# Nanobody design against a Chryseobacterium CHC2-type zinc finger protein

Target, a CHC2-type zinc finger domain-containing protein from the Chryseobacterium group (possibly a single domain): MNCIQFNSISLEEVLLSLGHLPTKQNEKEAWYLNPFANESQASFKINKSLNKWYLFSEGIGGNNTDFMKKYLNASVNEVLFWAEDQNFSSFQNQKFSNNKLENLSKTMRSLK

Starting nanobody (VHH): QVQLQESGGGLVQPGGSLRLSCAASGRTISDSIVSWFRQAPGKEREFVAVADGVSGYLFYADSVQGRFTVSRDDAKNTVYLQMNSLKPEDTAVYYCAIATWEDASPFYKYWGQGTQVTVSA

Here is the predicted structure of the unmutated complex.
């Protein structure tokens, strides 16, 4: 998987794979609690058609690769390796992987 | 070209009020995310408030919640920051910035030059 392919995956699906659900949404946008920290405010928003995010509390945003780099505190190659182990419906991938839960757990503990 | 011009800064006593304006040209704010940031001497730039023109979403930093109000006048293509109950800690240069979704560039692509707010003890 490359960055173009990963950035084409619905960011909602990426967030769901990490256990994040929107607090509010409509056809165009979805709001989330900050996925990078345990905050009680919905300071994170995605634009569904552009498939991009922004975090109001820090004034940053980007694509799926940018999100996962920050989320995992990882390089582009590490992000793409992680993404390849996922079963995103956008790729119609039929593989099942027990290792993604273990890797996610380890990586989540490294987030600030 | 997109340009932002802040105005309304000045010297004010603690407990006073100021209203900052951010006039935009070259782009409508009704489809943009417009944010206020501030930077005190020797400190990092810090987020203050945001107005999302599409959703109407408003969000404030904890340090200003309940004291500052962001608002928008789409007809004038201008965003306002009403600052009440000002404290010496609010002393900074205040910037407005516009985020766009039109390309993969940095999130806040366009910035104003800033307006100085000084709250004298």

The site lay mainly on the target's strands and loops, around Trp31, Lys45, Tyr54 and Phe56. Initially, binder Ile33 (CDR1) and Val50 (CDR2) packed against target Phe56, binder Asp52 formed a salt bridge with target Lys45, and CDR3 lay along target Leu50 to Gly61. Numbering is sequential along each chain, not by an antibody scheme. All structures and binding outcomes here were computed, not measured.

## 1. Asp52Gln, Ser55Asp, Phe107Leu, Tyr108Met

Together, these substitutions were about neutral for predicted affinity and were not kept. In CDR2, Gln52 replaced the salt bridge to target Lys45 with a hydrogen bond, and Asp55 met target Trp31. Both CDR3 positions lost their contacts around target Gly59, while binder Trp101 gained packing, so gains and losses may have cancelled.

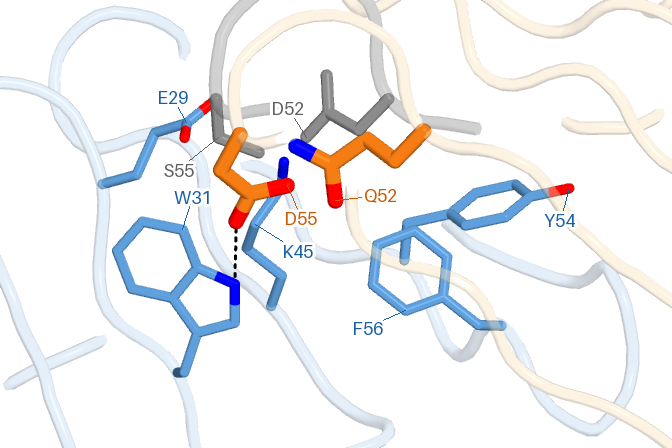
Asp52Gln and Ser55Asp near target Glu29, Trp31 and Lys45, with old side chains gray, new ones orange and target residues blue. Each close-up shows one of several predicted models, with close polar atoms joined by dashes; some don't hold up in repeat predictions, and the text doesn't count them.

## 2. Lys109Tyr

The Lys109Tyr form performed better in the model than the starting sequence and became the working design. The CDR3 lysine had no steady contact. In a shifted pose, tyrosine hydrogen-bonded to target Tyr54 and packed against it and Gly59, probably benefiting from having both a ring and a hydroxyl.

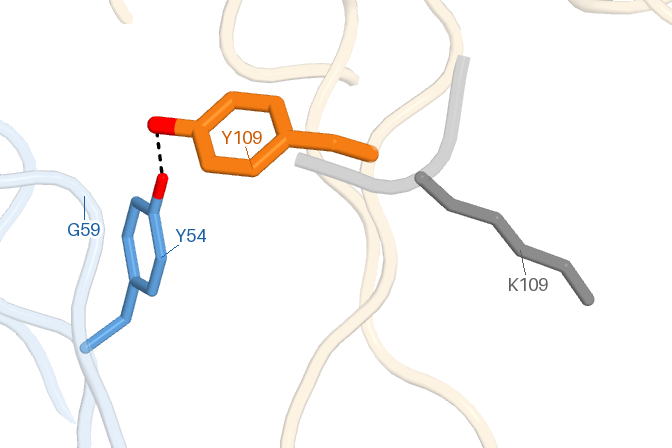
Lys109Tyr beside target Tyr54 and Gly59, with the old binder overlaid on the new pose.

## 3. Ser55Asp, Tyr57Asp, Ala104Pro, Tyr108Asp

This candidate was rated a probably better binder, and all four substitutions were carried forward. In CDR2, Ser55 and Tyr57 had touched target Lys24 and Trp31. Both aspartates formed salt bridges with target Lys45, despite nearby Glu29. In CDR3, Pro104 made no steady contact and Asp108 only grazed the target. Charge pairing was a plausible cause, but no substitution was isolated.

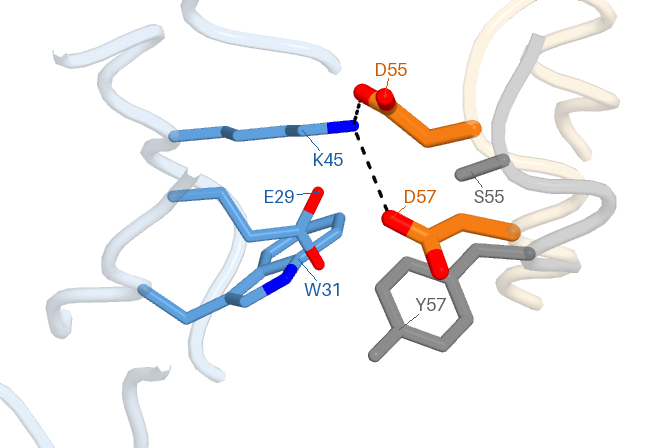
Tyr57Asp and Ser55Asp near target Glu29, Trp31 and Lys45, with the old binder overlaid on the new pose.

## 4. Phe59Arg

Benchmarked against the working design, Phe59Arg ranked lower for predicted binding and was dropped. The CDR2 ring had covered target Gln41, Ala42 and Ser43. Arginine instead touched target Trp31 and hydrogen-bonded to the Ala42 backbone, while binder Tyr60 lost its bond to target Gln41. The new contacts apparently did not replace a flat ring.

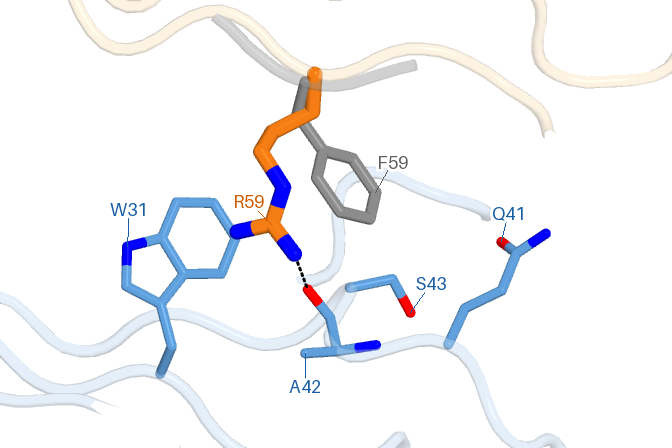
Phe59Arg near target Trp31, Gln41, Ala42 and Ser43.

## 5. Phe107Glu

The Phe107Glu substitution greatly enhanced predicted affinity and entered the working design. The CDR3 phenylalanine had packed against target Tyr54, Gly61 and Gly62, whereas glutamate made no steady contact. The pose shifted, bringing binder Val50 onto target Tyr54 and framework Phe47 onto target Glu58 and Gly59. The benefit probably came from this reseating, though the contacts did not show why glutamate prompted it.

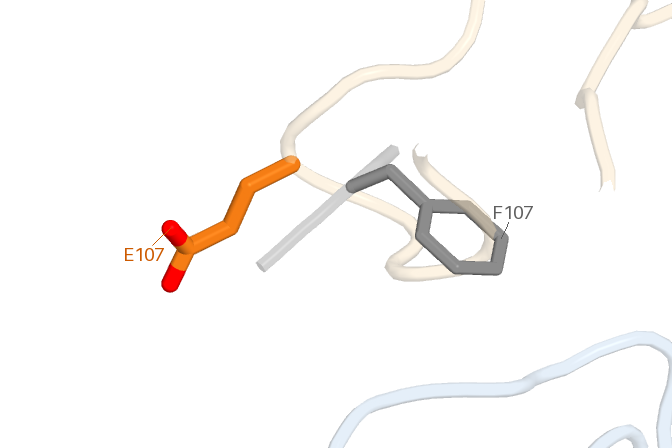
Phe107Glu, with the old binder overlaid on the new pose and no target residue close enough to draw.

## 6. Asp103Ser

The Asp103Ser form performed on a par with the working design in the model and was not adopted. Neither residue at this CDR3 position held a target contact, so the charge seemed dispensable.

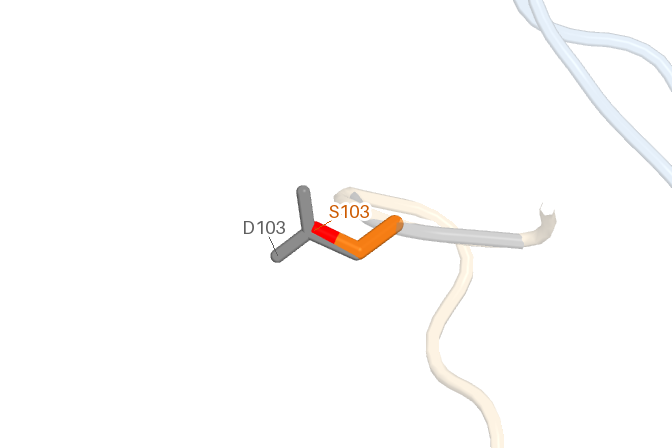
Asp103Ser, with no target residue close enough to draw.

## 7. Ile33Val, Asp52Tyr, Asp55Arg, Asp57Gly

This candidate was rated a probably much worse binder and was discarded. The model could not place it reliably. It shortened the CDR1 side chain on target Tyr54, removed all three aspartates paired with target Lys45 and introduced a positive charge there. Losing that acidic cluster was a likely cause, although the effects could not be separated.

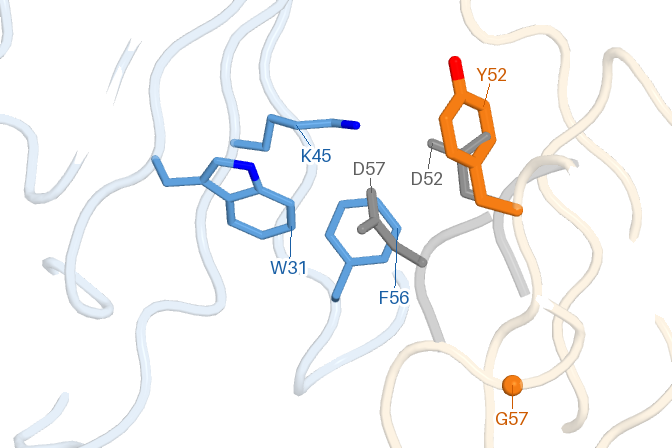
Asp52Tyr and Asp57Gly near target Trp31, Lys45 and Phe56, with the variant overlaid on the earlier pose.

## 8. Val50Thr, Val54Ser

Against the working design, this CDR2 pair ranked lower for predicted binding and was dropped. Thr50 kept valine's contact with target Phe56 but lost Tyr54, and Ser54, replacing a non-contacting valine, only brushed target Lys45. Binder Asp57 also lost its salt bridge and its packing on target Phe56. Either substitution could have been responsible.

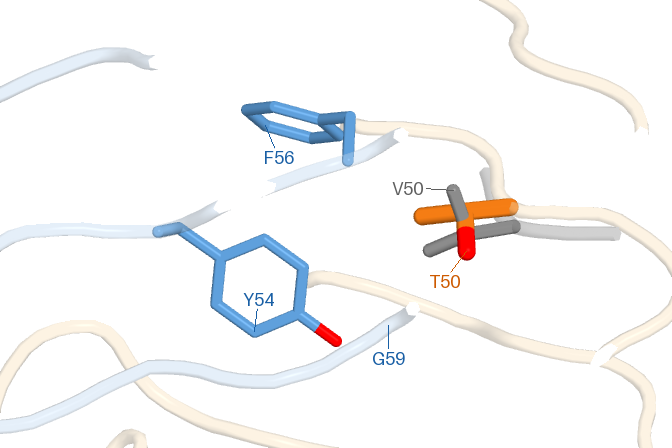
Val50Thr near target Tyr54, Phe56 and Gly59.

## 9. Glu102Tyr

The Glu102Tyr substitution sharply reduced predicted affinity and was rejected. Like glutamate, the CDR3 tyrosine packed against target Leu50 and made a backbone hydrogen bond to Lys52, so local contacts did not explain the result. Farther away, the Phe47 and Val50 contacts that the binder had gained in candidate 5 disappeared, suggesting less favorable seating.

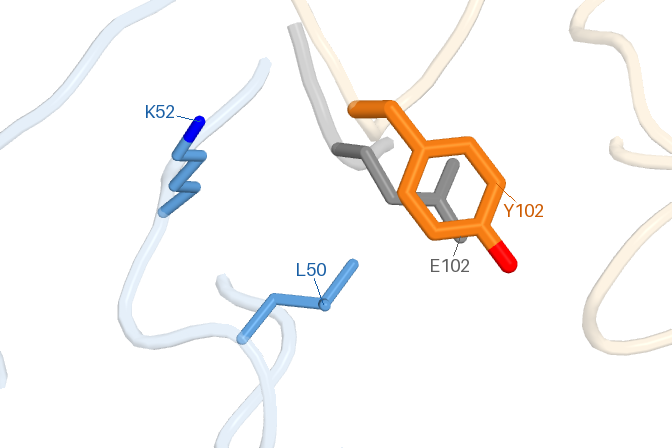
Glu102Tyr beside target Leu50 and Lys52.

## 10. Val50Met

The Val50Met form performed far worse than the working design in the model and was set aside. Methionine touched target Phe56 but no longer Tyr54, while binder Asp57 and Phe59 lost packing on target Phe56 and Trp31, respectively. The longer side chain may have crowded its CDR2 neighbors.

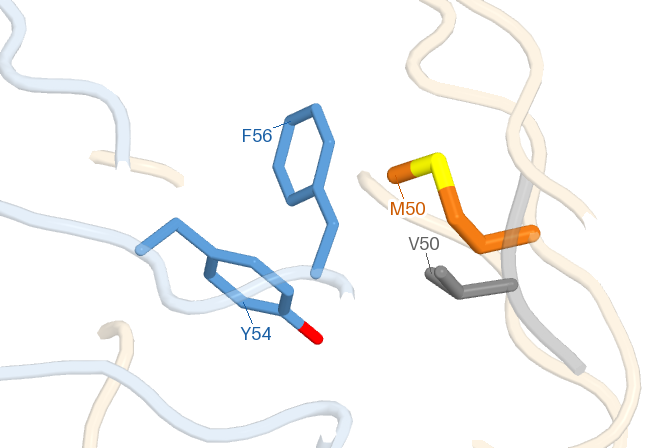
Val50Met beside target Tyr54 and Phe56.

## 11. Asp52Trp

Asp52Trp was rated a probably much worse binder and was not kept. Tryptophan packed against target Lys45 and Phe56 but could not keep aspartate's salt bridge, and binder Asp55 lost its bridge too. New hydrogen bonds from binder Ser105 did not compensate. A bulky ring seemed to disrupt the cluster around the lysine.

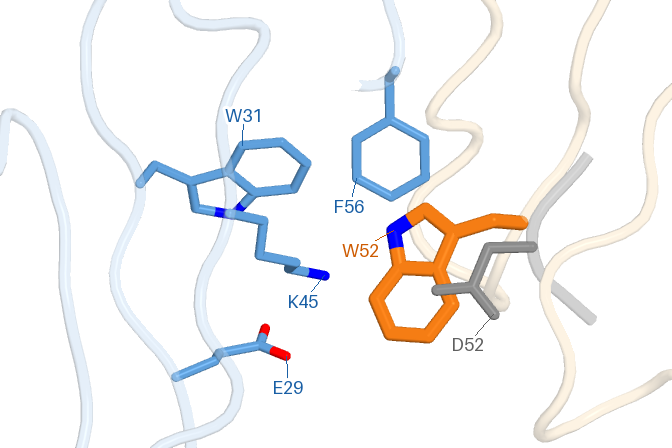
Asp52Trp near target Glu29, Trp31, Lys45 and Phe56.

## 12. Val50Asn

Benchmarked against the working design, Val50Asn ranked about equally for predicted binding and was not adopted. Asparagine also lost target Tyr54, but it packed against Phe56 and hydrogen-bonded to its backbone, while binder Ser35 and Ala99 picked up Tyr54. These gains may have offset the loss, and the position evidently did not require a hydrophobic residue.

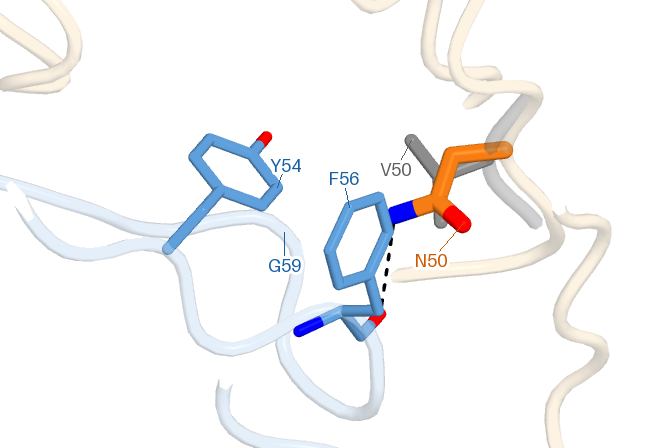
Val50Asn near target Tyr54, Phe56 and Gly59.

## 13. Phe59Ile

The Phe59Ile substitution sharply reduced predicted affinity and was discarded. In this pose, the ring spanned target Trp31, Ser43 and Phe56, whereas isoleucine reached only Phe56. Taken with the arginine result, this suggested that a broad aromatic face mattered more than hydrophobicity alone.

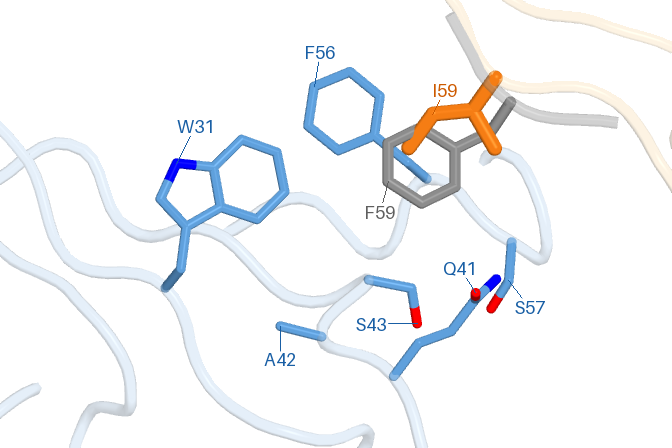
Phe59Ile near target Trp31, Ser43 and Phe56.

## 14. Val54Ile, Asp57Asn, Ser105Phe, Tyr109Asn

This form performed far worse than the working design in the model and was dropped. Asn57 kept target Trp31 but lost Phe56 and the Lys45 salt bridge, and Asn109 lost tyrosine's hydrogen bond to the target Gly59 backbone. Positions 54 and 105 made little or no contact before or after. The lost polar bonds were plausible causes, but neither was tested alone.

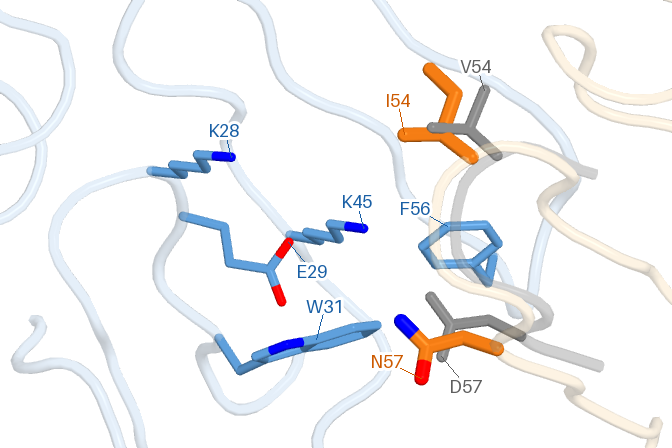
Asp57Asn and Val54Ile near target Glu29, Trp31, Lys45 and Phe56.

## 15. Ile29Val, Ile33Leu

This CDR1 pair was rated a probably better binder and joined the working design. Position 29 stayed out of contact. Ile33 had packed against target Tyr54 alone, whereas Leu33 reached Phe56 as well. Leucine's different branching may have suited the two rings, although the substitutions were only tested together.

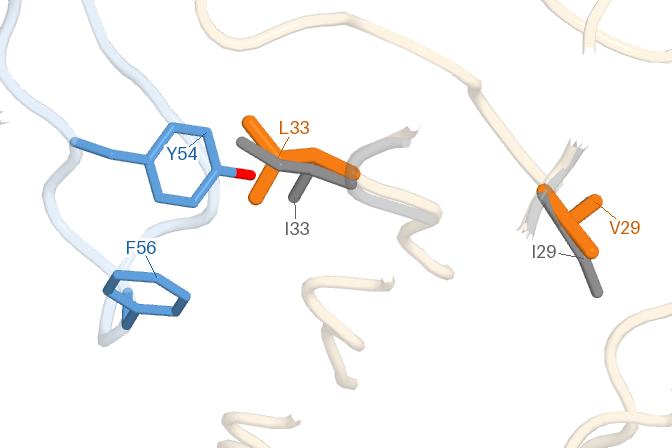
Ile33Leu and Ile29Val, with target Tyr54 and Phe56.

## 16. Leu33Gln

Against the working design, Leu33Gln ranked far lower for predicted binding and was rejected. No dependable pose emerged, so there were no new contacts to compare. A polar amide was presumably a poor replacement for leucine against target Tyr54 and Phe56.

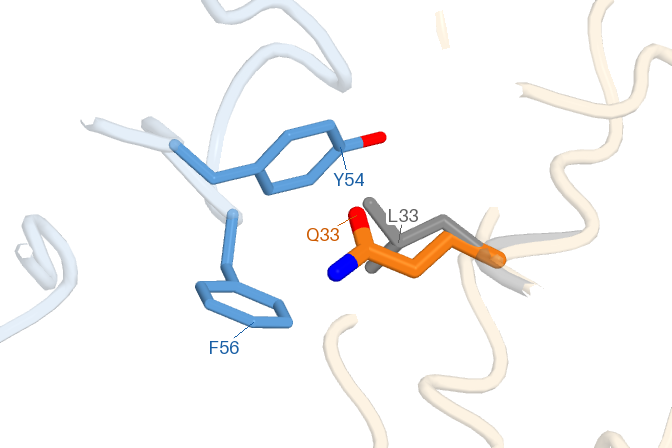
Leu33Gln beside target Tyr54 and Phe56, with the variant overlaid on the earlier pose.

## 17. Ser105His

The Ser105His substitution was about neutral for predicted affinity and was not kept. The CDR3 serine had only skimmed target Gly61, Gly62 and Asp66. Histidine packed against Asp66, but this peripheral contact appeared to add little.

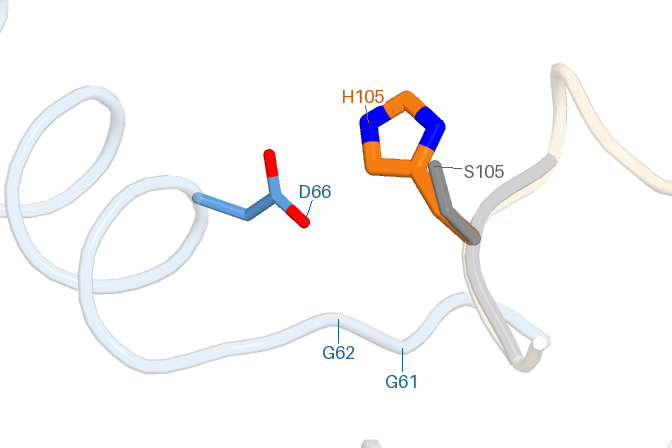
Ser105His near target Gly61, Gly62 and Asp66.

## 18. Leu33Met

The Leu33Met form performed worse than the working design in the model and was set aside. Methionine retained target Tyr54 but lost Phe56, as the earlier isoleucine had. Shape therefore seemed to matter here alongside hydrophobicity.

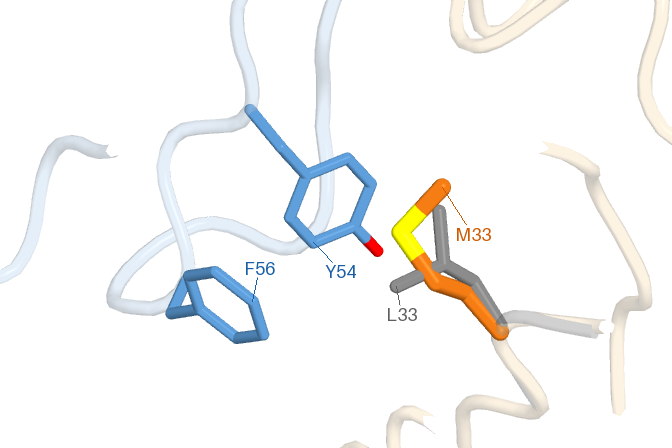
Leu33Met beside target Tyr54 and Phe56.

## 19. Pro104Thr

Pro104Thr was rated a probably much worse binder and was discarded. Proline had by now settled against target Lys52, Gly61 and Gly62. Threonine kept the backbone bond to target Gly61, added hydrogen bonds to the Trp53 and Gly62 backbones, and touched Tyr54 instead of Lys52. These contacts did not explain the decline, but proline's rigidity may have held CDR3 in shape.

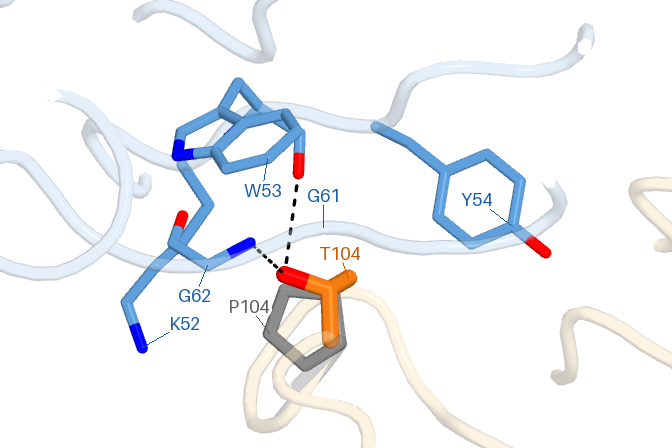
Pro104Thr near target Lys52, Trp53, Tyr54, Gly61 and Gly62.

## Final design

The best design was candidate 15, which carried Ile29Val, Ile33Leu, Ser55Asp, Tyr57Asp, Ala104Pro, Phe107Glu, Tyr108Asp and Lys109Tyr. Its predicted binding far exceeded that of the start, and its interface was modelled with confidence.

Final sequence: QVQLQESGGGLVQPGGSLRLSCAASGRTVSDSLVSWFRQAPGKEREFVAVADGVDGDLFYADSVQGRFTVSRDDAKNTVYLQMNSLKPEDTAVYYCAIATWEDPSPEDYYWGQGTQVTVSA

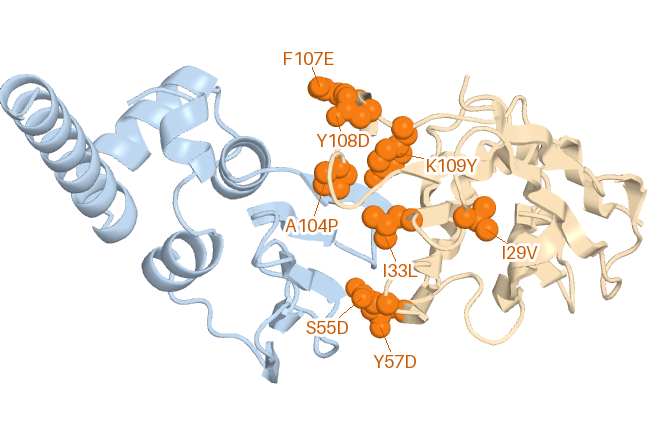
The final complex, with the target pale blue, the binder pale orange and side chains that differ from the start as orange spheres.

## What the target wants from a binder

The predictions favored close coverage of the target's aromatic residues. Binder Leu33 and compact Val50 met target Tyr54 and Phe56, with asparagine tolerated at binder position 50, and aromatic Phe59 spanned target Trp31 and Phe56. Target Lys45 was best served by the binder's Asp52, Asp55 and Asp57, despite neighboring target Glu29.

In CDR3, the favored arrangement had Trp101 spread across target Lys45, Asn47, Lys52 to Tyr54 and Phe56, although that tryptophan was never varied. Glu102 lay beside target Leu50 and Lys52, rigid Pro104 against target Gly61 and Gly62, and Tyr109 bonded to the target Gly59 backbone. Glutamate was preferred to phenylalanine at binder position 107, even without a steady contact. Binder positions 103 and 105 accepted serine and histidine, respectively.

On the binder, the predictions argued against glutamine or methionine at 33, methionine at 50, bulky rings at 52, stripping the acidic cluster, losing the ring at 59, tyrosine at 102 and threonine at 104.